Designing a minibinder against a PepSY domain-containing protein

The target was a PepSY domain-containing protein from Cyclobacteriaceae, possibly a single domain of it: MRFIKTVVFSIFVFPFLPSFGFAQNEVKIEREVGIKEKLVPSEASEWLYDAFEEAKKPNWFQEFSLNGYSYEAKFRLEGKYYSVEFDSLGKIEDVEIEMDFDELDDSVKKNLNQYFSDNYEVHKISKIQIQYTGEEDDLEDFFDENEKEGVTVRYEIEYRGKVSNKVDEIWEGTFGADGTFITKRKIEIRITDNLIF

The starting binder was an 89-residue helical protein: DDDEDKRQIFKPEMILAIFRLAKAFYDEAEEKGITGRKEAVELLMKRFEEELKPRPREIYEKYKNVPGIKEEDVEKFLDEFEKEIEELN

Computed backbone of the complex, before any changes:
């Protein structure tokens, strides 16, 4: 009962409340549900273990959005937290690795700090992920053999920002490998992965 | 365990149906330029009747022989979802 009210409110009512404008691509609405590895497309699990032979006991999820669904593996490897996403057919889409702000190159830090100071009076970063994208073989070679050709590097940054007297908003920003701003999406709703039936 | 695997499929299918409903609703609302709350709720109810309501029952029928999956839970879900749509007015 409480879950259904939250779902209806979060997906259908909440986007209406400040305005009836429809900017779906500017708002992130997603839900993750845990799933056993054997129910994930075998192409995804095979790719994961080919690229990350030392990955142990990944947690698998199915992620839903307005544009469909995907599969995601989450695991720790060498002290870093990995999120590896596959499309609905099990084809690799990206690899994201959490990192601390202090781990970033000085030039990237400078560009990020410039972006936040230009756009917000107060900000707080909650998560930074370095994102790797490319074709299936290029990404595998990158992680298995450290071959950089064909791989695009970006930063995905989850942050809270405040402008003057407005309510704090939560964003997911995408930045280039040099830390320059590309795009952002507002995070309105995180639906829990628990569904009671 | 084959029965446990089928239960793991049931939840994702219900969630997918909800997001397909949401996509259908927002696409049609944008196409028709719907900006009024009453019109939006009427559209959502129509999409619910066409897109969501038949899908949970189809999923139940596929897995009805698996322990722990009950028709009444699907029907309760649909009844509660319909009530929440009506309360958006």

The site combined the target's hydrophobic N-terminal helical stretch, including Val8, Ile11 and Phe12, with a strand-and-loop surface around Val33 and Phe64, and with Phe197 at the C-terminus. The binder's first helix supplied most contacts, helped by the second and third. All structures and binding outcomes here are computational predictions, plausible estimates rather than measured results.

The first design combined K23R and R37S. Binder Lys23, in the first helix, had rested on target Leu66, while binder Arg37, in the second, had no regular partner. The modeled complex suggested that the pair loosened binding relative to the start. No reliable pose emerged to explain why, and the starting binder remained the current lead.

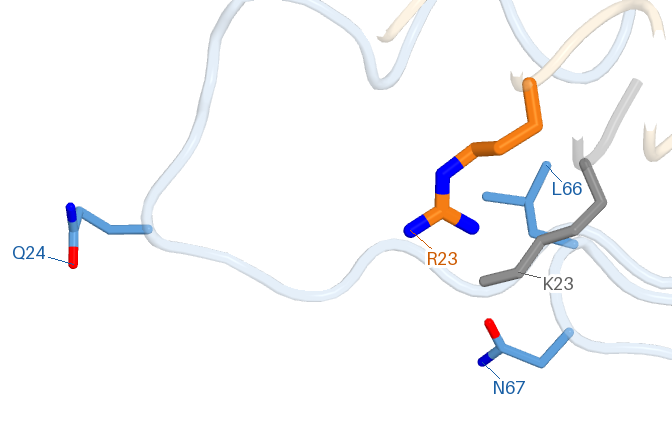
K23R near target Gln24, Leu66 and Asn67, with the old side chain gray, the new one orange and target residues blue. In every panel, a dashed line is a polar contact in that particular model; the text goes by what most predictions agree on, which may be fewer bonds.

Next came A29P and E84D. Binder Ala29 had made no consistent contact, whereas Glu84, in the binder's third helix, lay against target Ile4, Lys5 and Val8. These changes were predicted to leave the binder holding less tightly. The pose was uncertain, but proline may have disrupted the first helix, or the shorter aspartate may have lost reach.

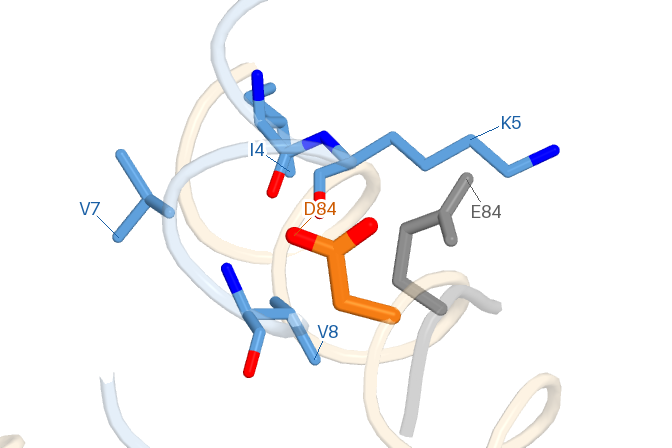
E84D, overlaid on the earlier pose, with target Ile4, Lys5, Val7 and Val8.

P12L and E31A both altered the first helix, where binder Pro12 had touched target Phe64 and binder Glu31 had no steady partner. Predicted binding far surpassed that of the current lead, and both changes were kept. Leu12 reached target Val33 and Ile35 as well as Phe64, and binder Gln8 gained a hydrogen bond to the backbone of target Gly34. Leucine plausibly filled this hydrophobic patch and regularized the helix, though Ala31, without any steady contact, may also have favored helix formation.

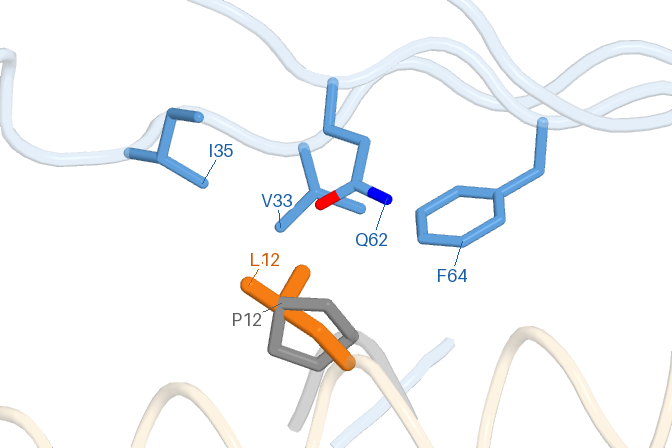
P12L among target Val33, Ile35, Gln62 and Phe64.

The following design added Q8M and E30N. Besides its hydrogen bond, binder Gln8 had leaned on target Ile35 and Leu39, while binder Glu30 had no lasting contact. The complex was predicted to bind more tightly, and this design became the current lead. Met8 gave up the hydrogen bond but kept both nonpolar neighbors, and Asn30 met target Phe22. Methionine may have suited its oily surroundings better, and removing a charge may have eased the approach to Phe22.

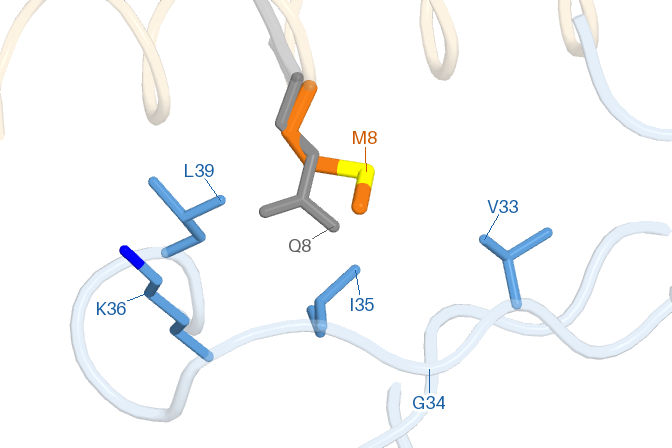
Q8M beside target Val33, Gly34, Ile35, Lys36 and Leu39.

A22E and E80Q were then tried together. Binder Ala22 had sat against target Phe12, and Glu80, in the binder's third helix, had only grazed target Phe3. Predicted affinity fell, and the changes were dropped. The pose shifted, with Glu22 meeting target Phe16 and Leu66 and forming a salt bridge with Arg190, while Gln80 met target Phe9. Binder Phe25 lost target Phe12, and binder Tyr26 lost its hydrogen bond to the backbone of target Ile11. A larger, charged residue probably fitted poorly in alanine's place.

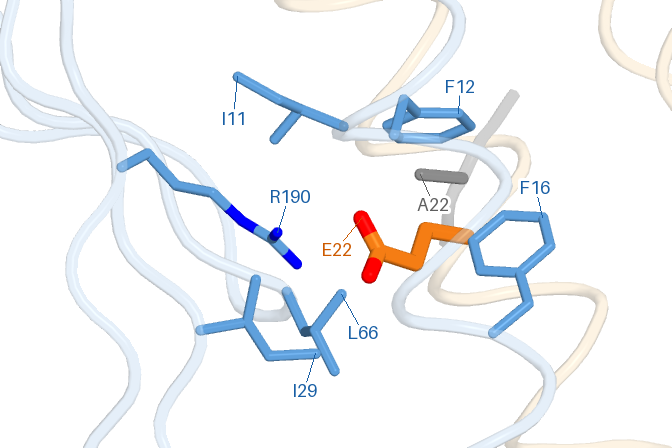
A22E with target Ile11, Phe12, Phe16, Ile29, Leu66 and Arg190.

Another design paired L12N with M14A. Binder Leu12 had nestled among target Val33, Ile35, Gln62 and Phe64, and binder Met14 had touched target Phe197. Computed binding was much lower. Asn12 hydrogen-bonded to Gln62 and retained Phe64 but lost Val33 and Ile35, while Ala14 still touched Phe197. The new bond apparently could not repay the nonpolar surface lost at one or both positions.

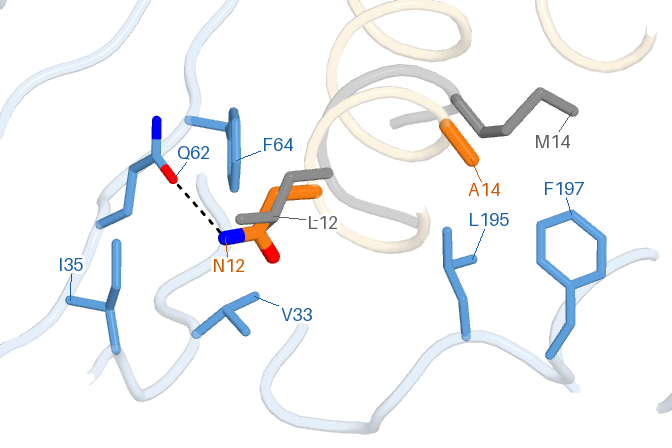
L12N and M14A with target Val33, Ile35, Gln62, Phe64, Leu195 and Phe197.

L12Y and F77G changed that same leucine along with Phe77, which had packed from the binder's third helix against target Ile4 and Phe197. The model suggested that they greatly loosened binding. Tyr12 kept Val33, Ile35 and Phe64 and hydrogen-bonded to the backbone of target Gly34, but Gly77 merely brushed Ile4. Binder Met8 and Met14 also lost target Leu39 and Phe197, respectively. Tyrosine may have been too bulky, but replacing an aromatic ring with helix-weakening glycine could equally explain the result.

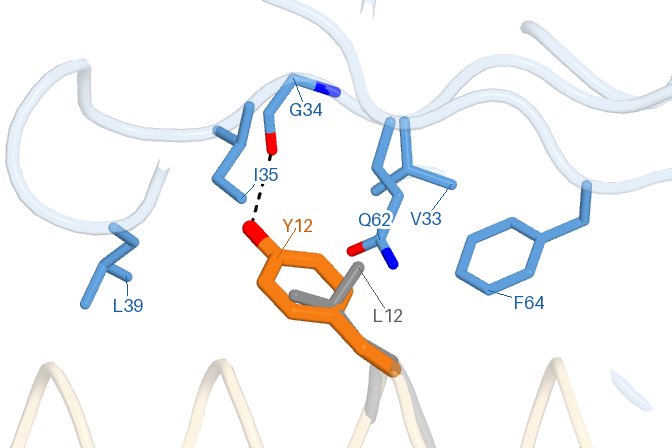
L12Y among target Val33, Gly34, Ile35, Leu39, Gln62 and Phe64.

M8L came with N65K. Binder Met8 had spanned target Ile35 and Leu39, while Asn65, in a binder loop, had no regular partner. The pair was expected to leave the binder holding less tightly. Leu8 reached only Ile35, Lys65 found no partner, and binder Lys11 came near the like-charged target Arg31. Since glutamine and methionine had both reached Leu39, position 8 may need a long, flexible side chain.

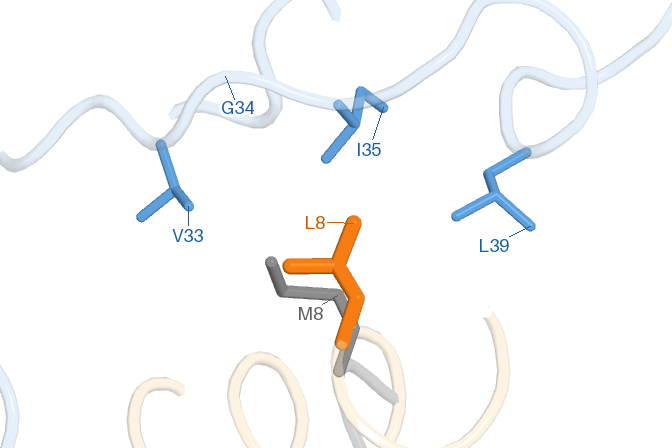
M8L beside target Val33, Gly34, Ile35 and Leu39.

D5P and L88I altered opposite ends of the binder. Its Asp5 had formed salt bridges with target Lys36 and Lys38, and its Leu88 had touched target Val13. Predicted binding trailed the current lead by a wide margin. With no trustworthy pose, the cause was unclear, although proline removed the negative charge and isoleucine suits helices less well than leucine does.

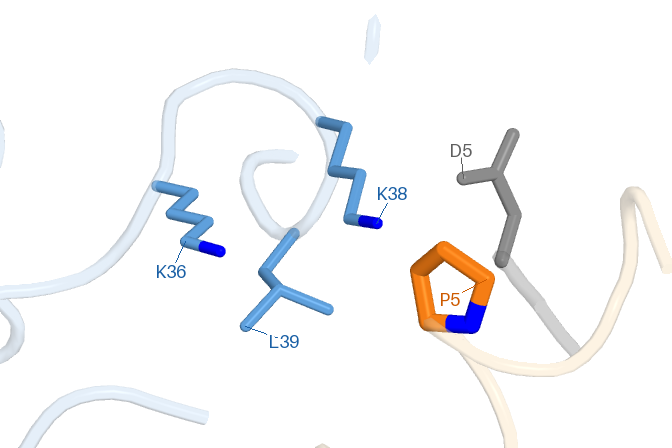
D5P near target Lys36, Lys38 and Leu39.

D5N changed the same aspartate, this time alongside Y26L. Binder Tyr26 had hydrogen-bonded to the backbone of target Ile11 and packed against Pro15, Phe22 and Ile29. The complex was predicted to bind far less tightly. Asn5 touched target Lys38 and Leu39 without salt bridges, and Leu26 touched only target Leu66. Losing the charge, tyrosine's ring and hydroxyl, or both probably accounted for the drop.

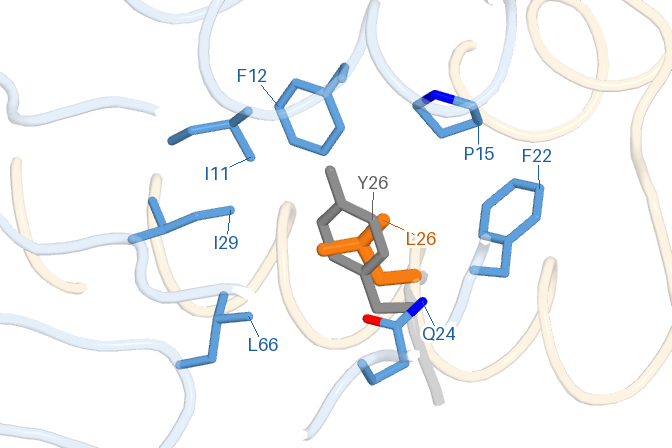
Y26L with target Ile11, Phe12, Pro15, Phe22, Gln24, Ile29 and Leu66.

M14Q and A22S replaced binder Met14, against target Phe197, and binder Ala22, against target Phe12. Modeled affinity fell. Gln14 still touched Phe197, Ser22 met target Ile11 instead of Phe12, and binder Ala29 lost target Phe22. Both changes put polar groups on hydrophobic surfaces, where shedding water was likely costly.

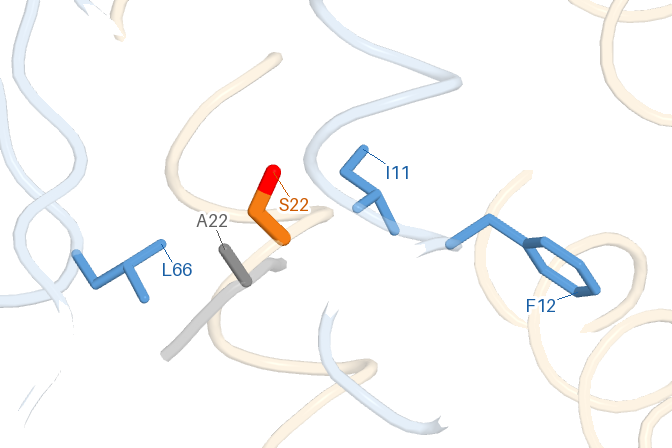
A22S near target Ile11, Phe12 and Leu66.

D73F and E84W introduced aromatics into the binder's third helix, where Asp73 had no steady partner and Glu84 had lain on target Lys5 and Val8. Computed binding was much lower. Phe73 found no partner, and Trp84 met target Ser10, Ile11 and Phe14 in a shifted pose that separated binder Leu21 and Phe25 from target Phe12. Tryptophan's bulk may have displaced the original packing.

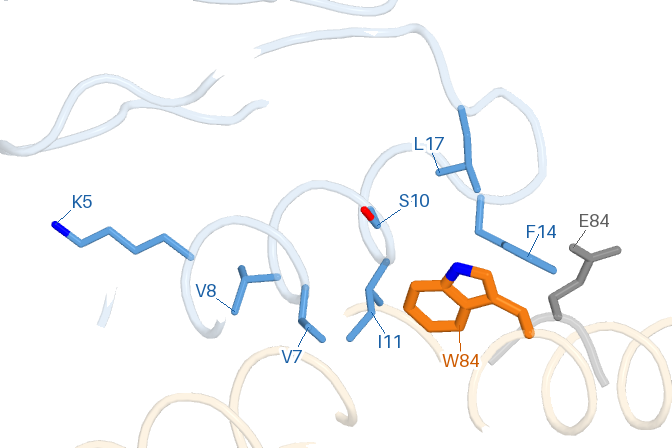
E84W with target Lys5, Val7, Val8, Ser10, Ile11, Phe14 and Leu17.

F19Y and L21R changed the middle of the first helix. Binder Phe19 had sat among target Ile11, Ile29, Arg31, Phe64 and Ser65, and binder Leu21 against target Phe12. The modeled complex suggested greatly loosened binding. The pose moved, and Tyr19 traded target Ile11 for Glu30, while Arg21 had no steady contact. Binder Ala22 and Phe25 also lost Phe12. Arginine may have broken up that nonpolar cluster, though the added hydroxyl could have contributed.

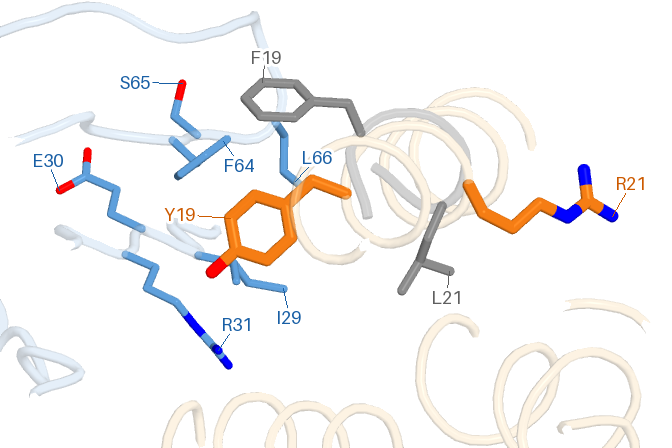
F19Y and L21R, with the old binder overlaid on the new pose, near target Ile29, Glu30, Arg31, Phe64, Ser65 and Leu66.

N30F was paired with K76M. Binder Asn30 had touched target Phe22, and Lys76, in the binder's third helix, had no regular contact. The pair was predicted to leave binding about as tight, and the current lead stood. Phe30 reached target Ala23 as well as Phe22, while Met76 found no partner. Position 30 perhaps lay too near the rim for extra surface to matter.

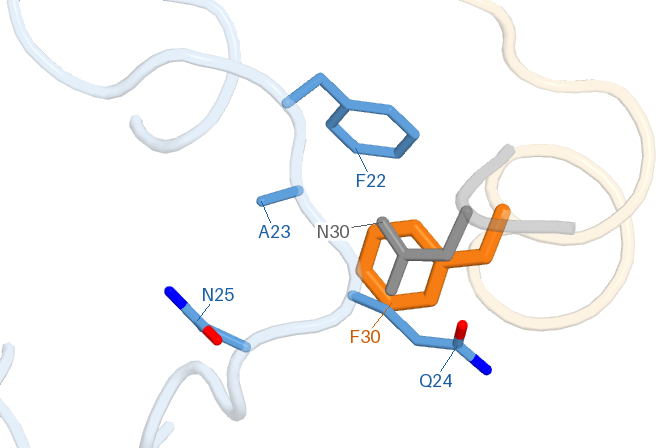
N30F beside target Phe22, Ala23, Gln24 and Asn25.

A40S came with K76I, which replaced the same lysine. Ala40, in the binder's second helix, had rested on target Phe16. Predicted binding resembled that of the current lead, so neither change was kept. Ser40 retained Phe16 and Ile76 made no steady contact. Binder Tyr26 and Ala29 lost target Phe22, and binder Lys11 lost target Phe197, at little apparent cost.

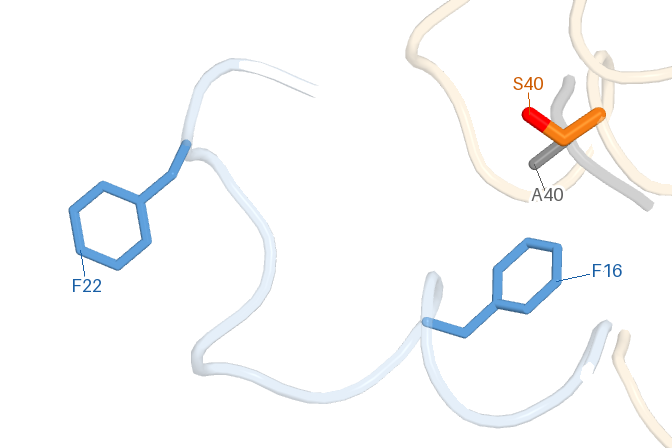
A40S near target Phe16 and Phe22.

The best design carried Q8M, P12L, E30N and E31A, and was predicted to bind far better than the start, with a confidently modeled interface: DDDEDKRMIFKLEMILAIFRLAKAFYDEANAKGITGRKEAVELLMKRFEEELKPRPREIYEKYKNVPGIKEEDVEKFLDEFEKEIEELN

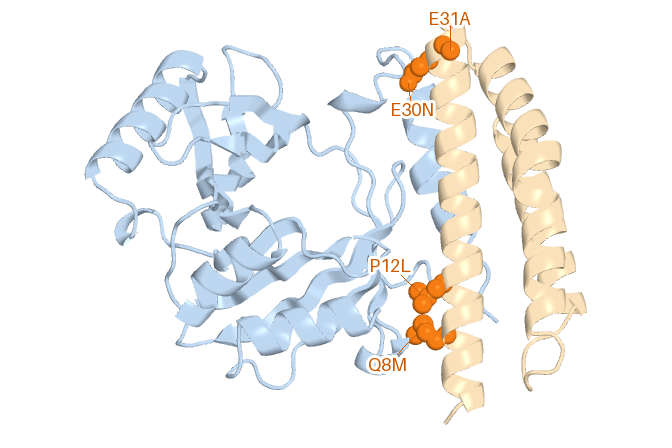
The whole final complex, with the target pale blue, the binder pale orange and side chains differing from the start as orange spheres.

Because changes always came in pairs, preferences at single positions remained inferences. The predictions favored a largely nonpolar first helix, with a medium-sized aliphatic residue at binder position 12 against target Val33, Ile35 and Phe64, and a long, flexible one at 8 spanning target Ile35 and Leu39. They also favored keeping binder Phe19 by target Ile29 and Phe64, binder Leu21, Ala22 and Phe25 around target Phe12, and binder Met14 and Phe77 on target Phe197.

The polar features they supported were an acid at binder position 5, facing target Lys36 and Lys38, and binder Tyr26, bonded to the backbone of target Ile11. Binder positions 30, 40 and 76 appeared tolerant. The predictions argued against polar or charged replacements in the hydrophobic patches, new prolines or glycines within helices, and shortening or greatly enlarging binder Glu84.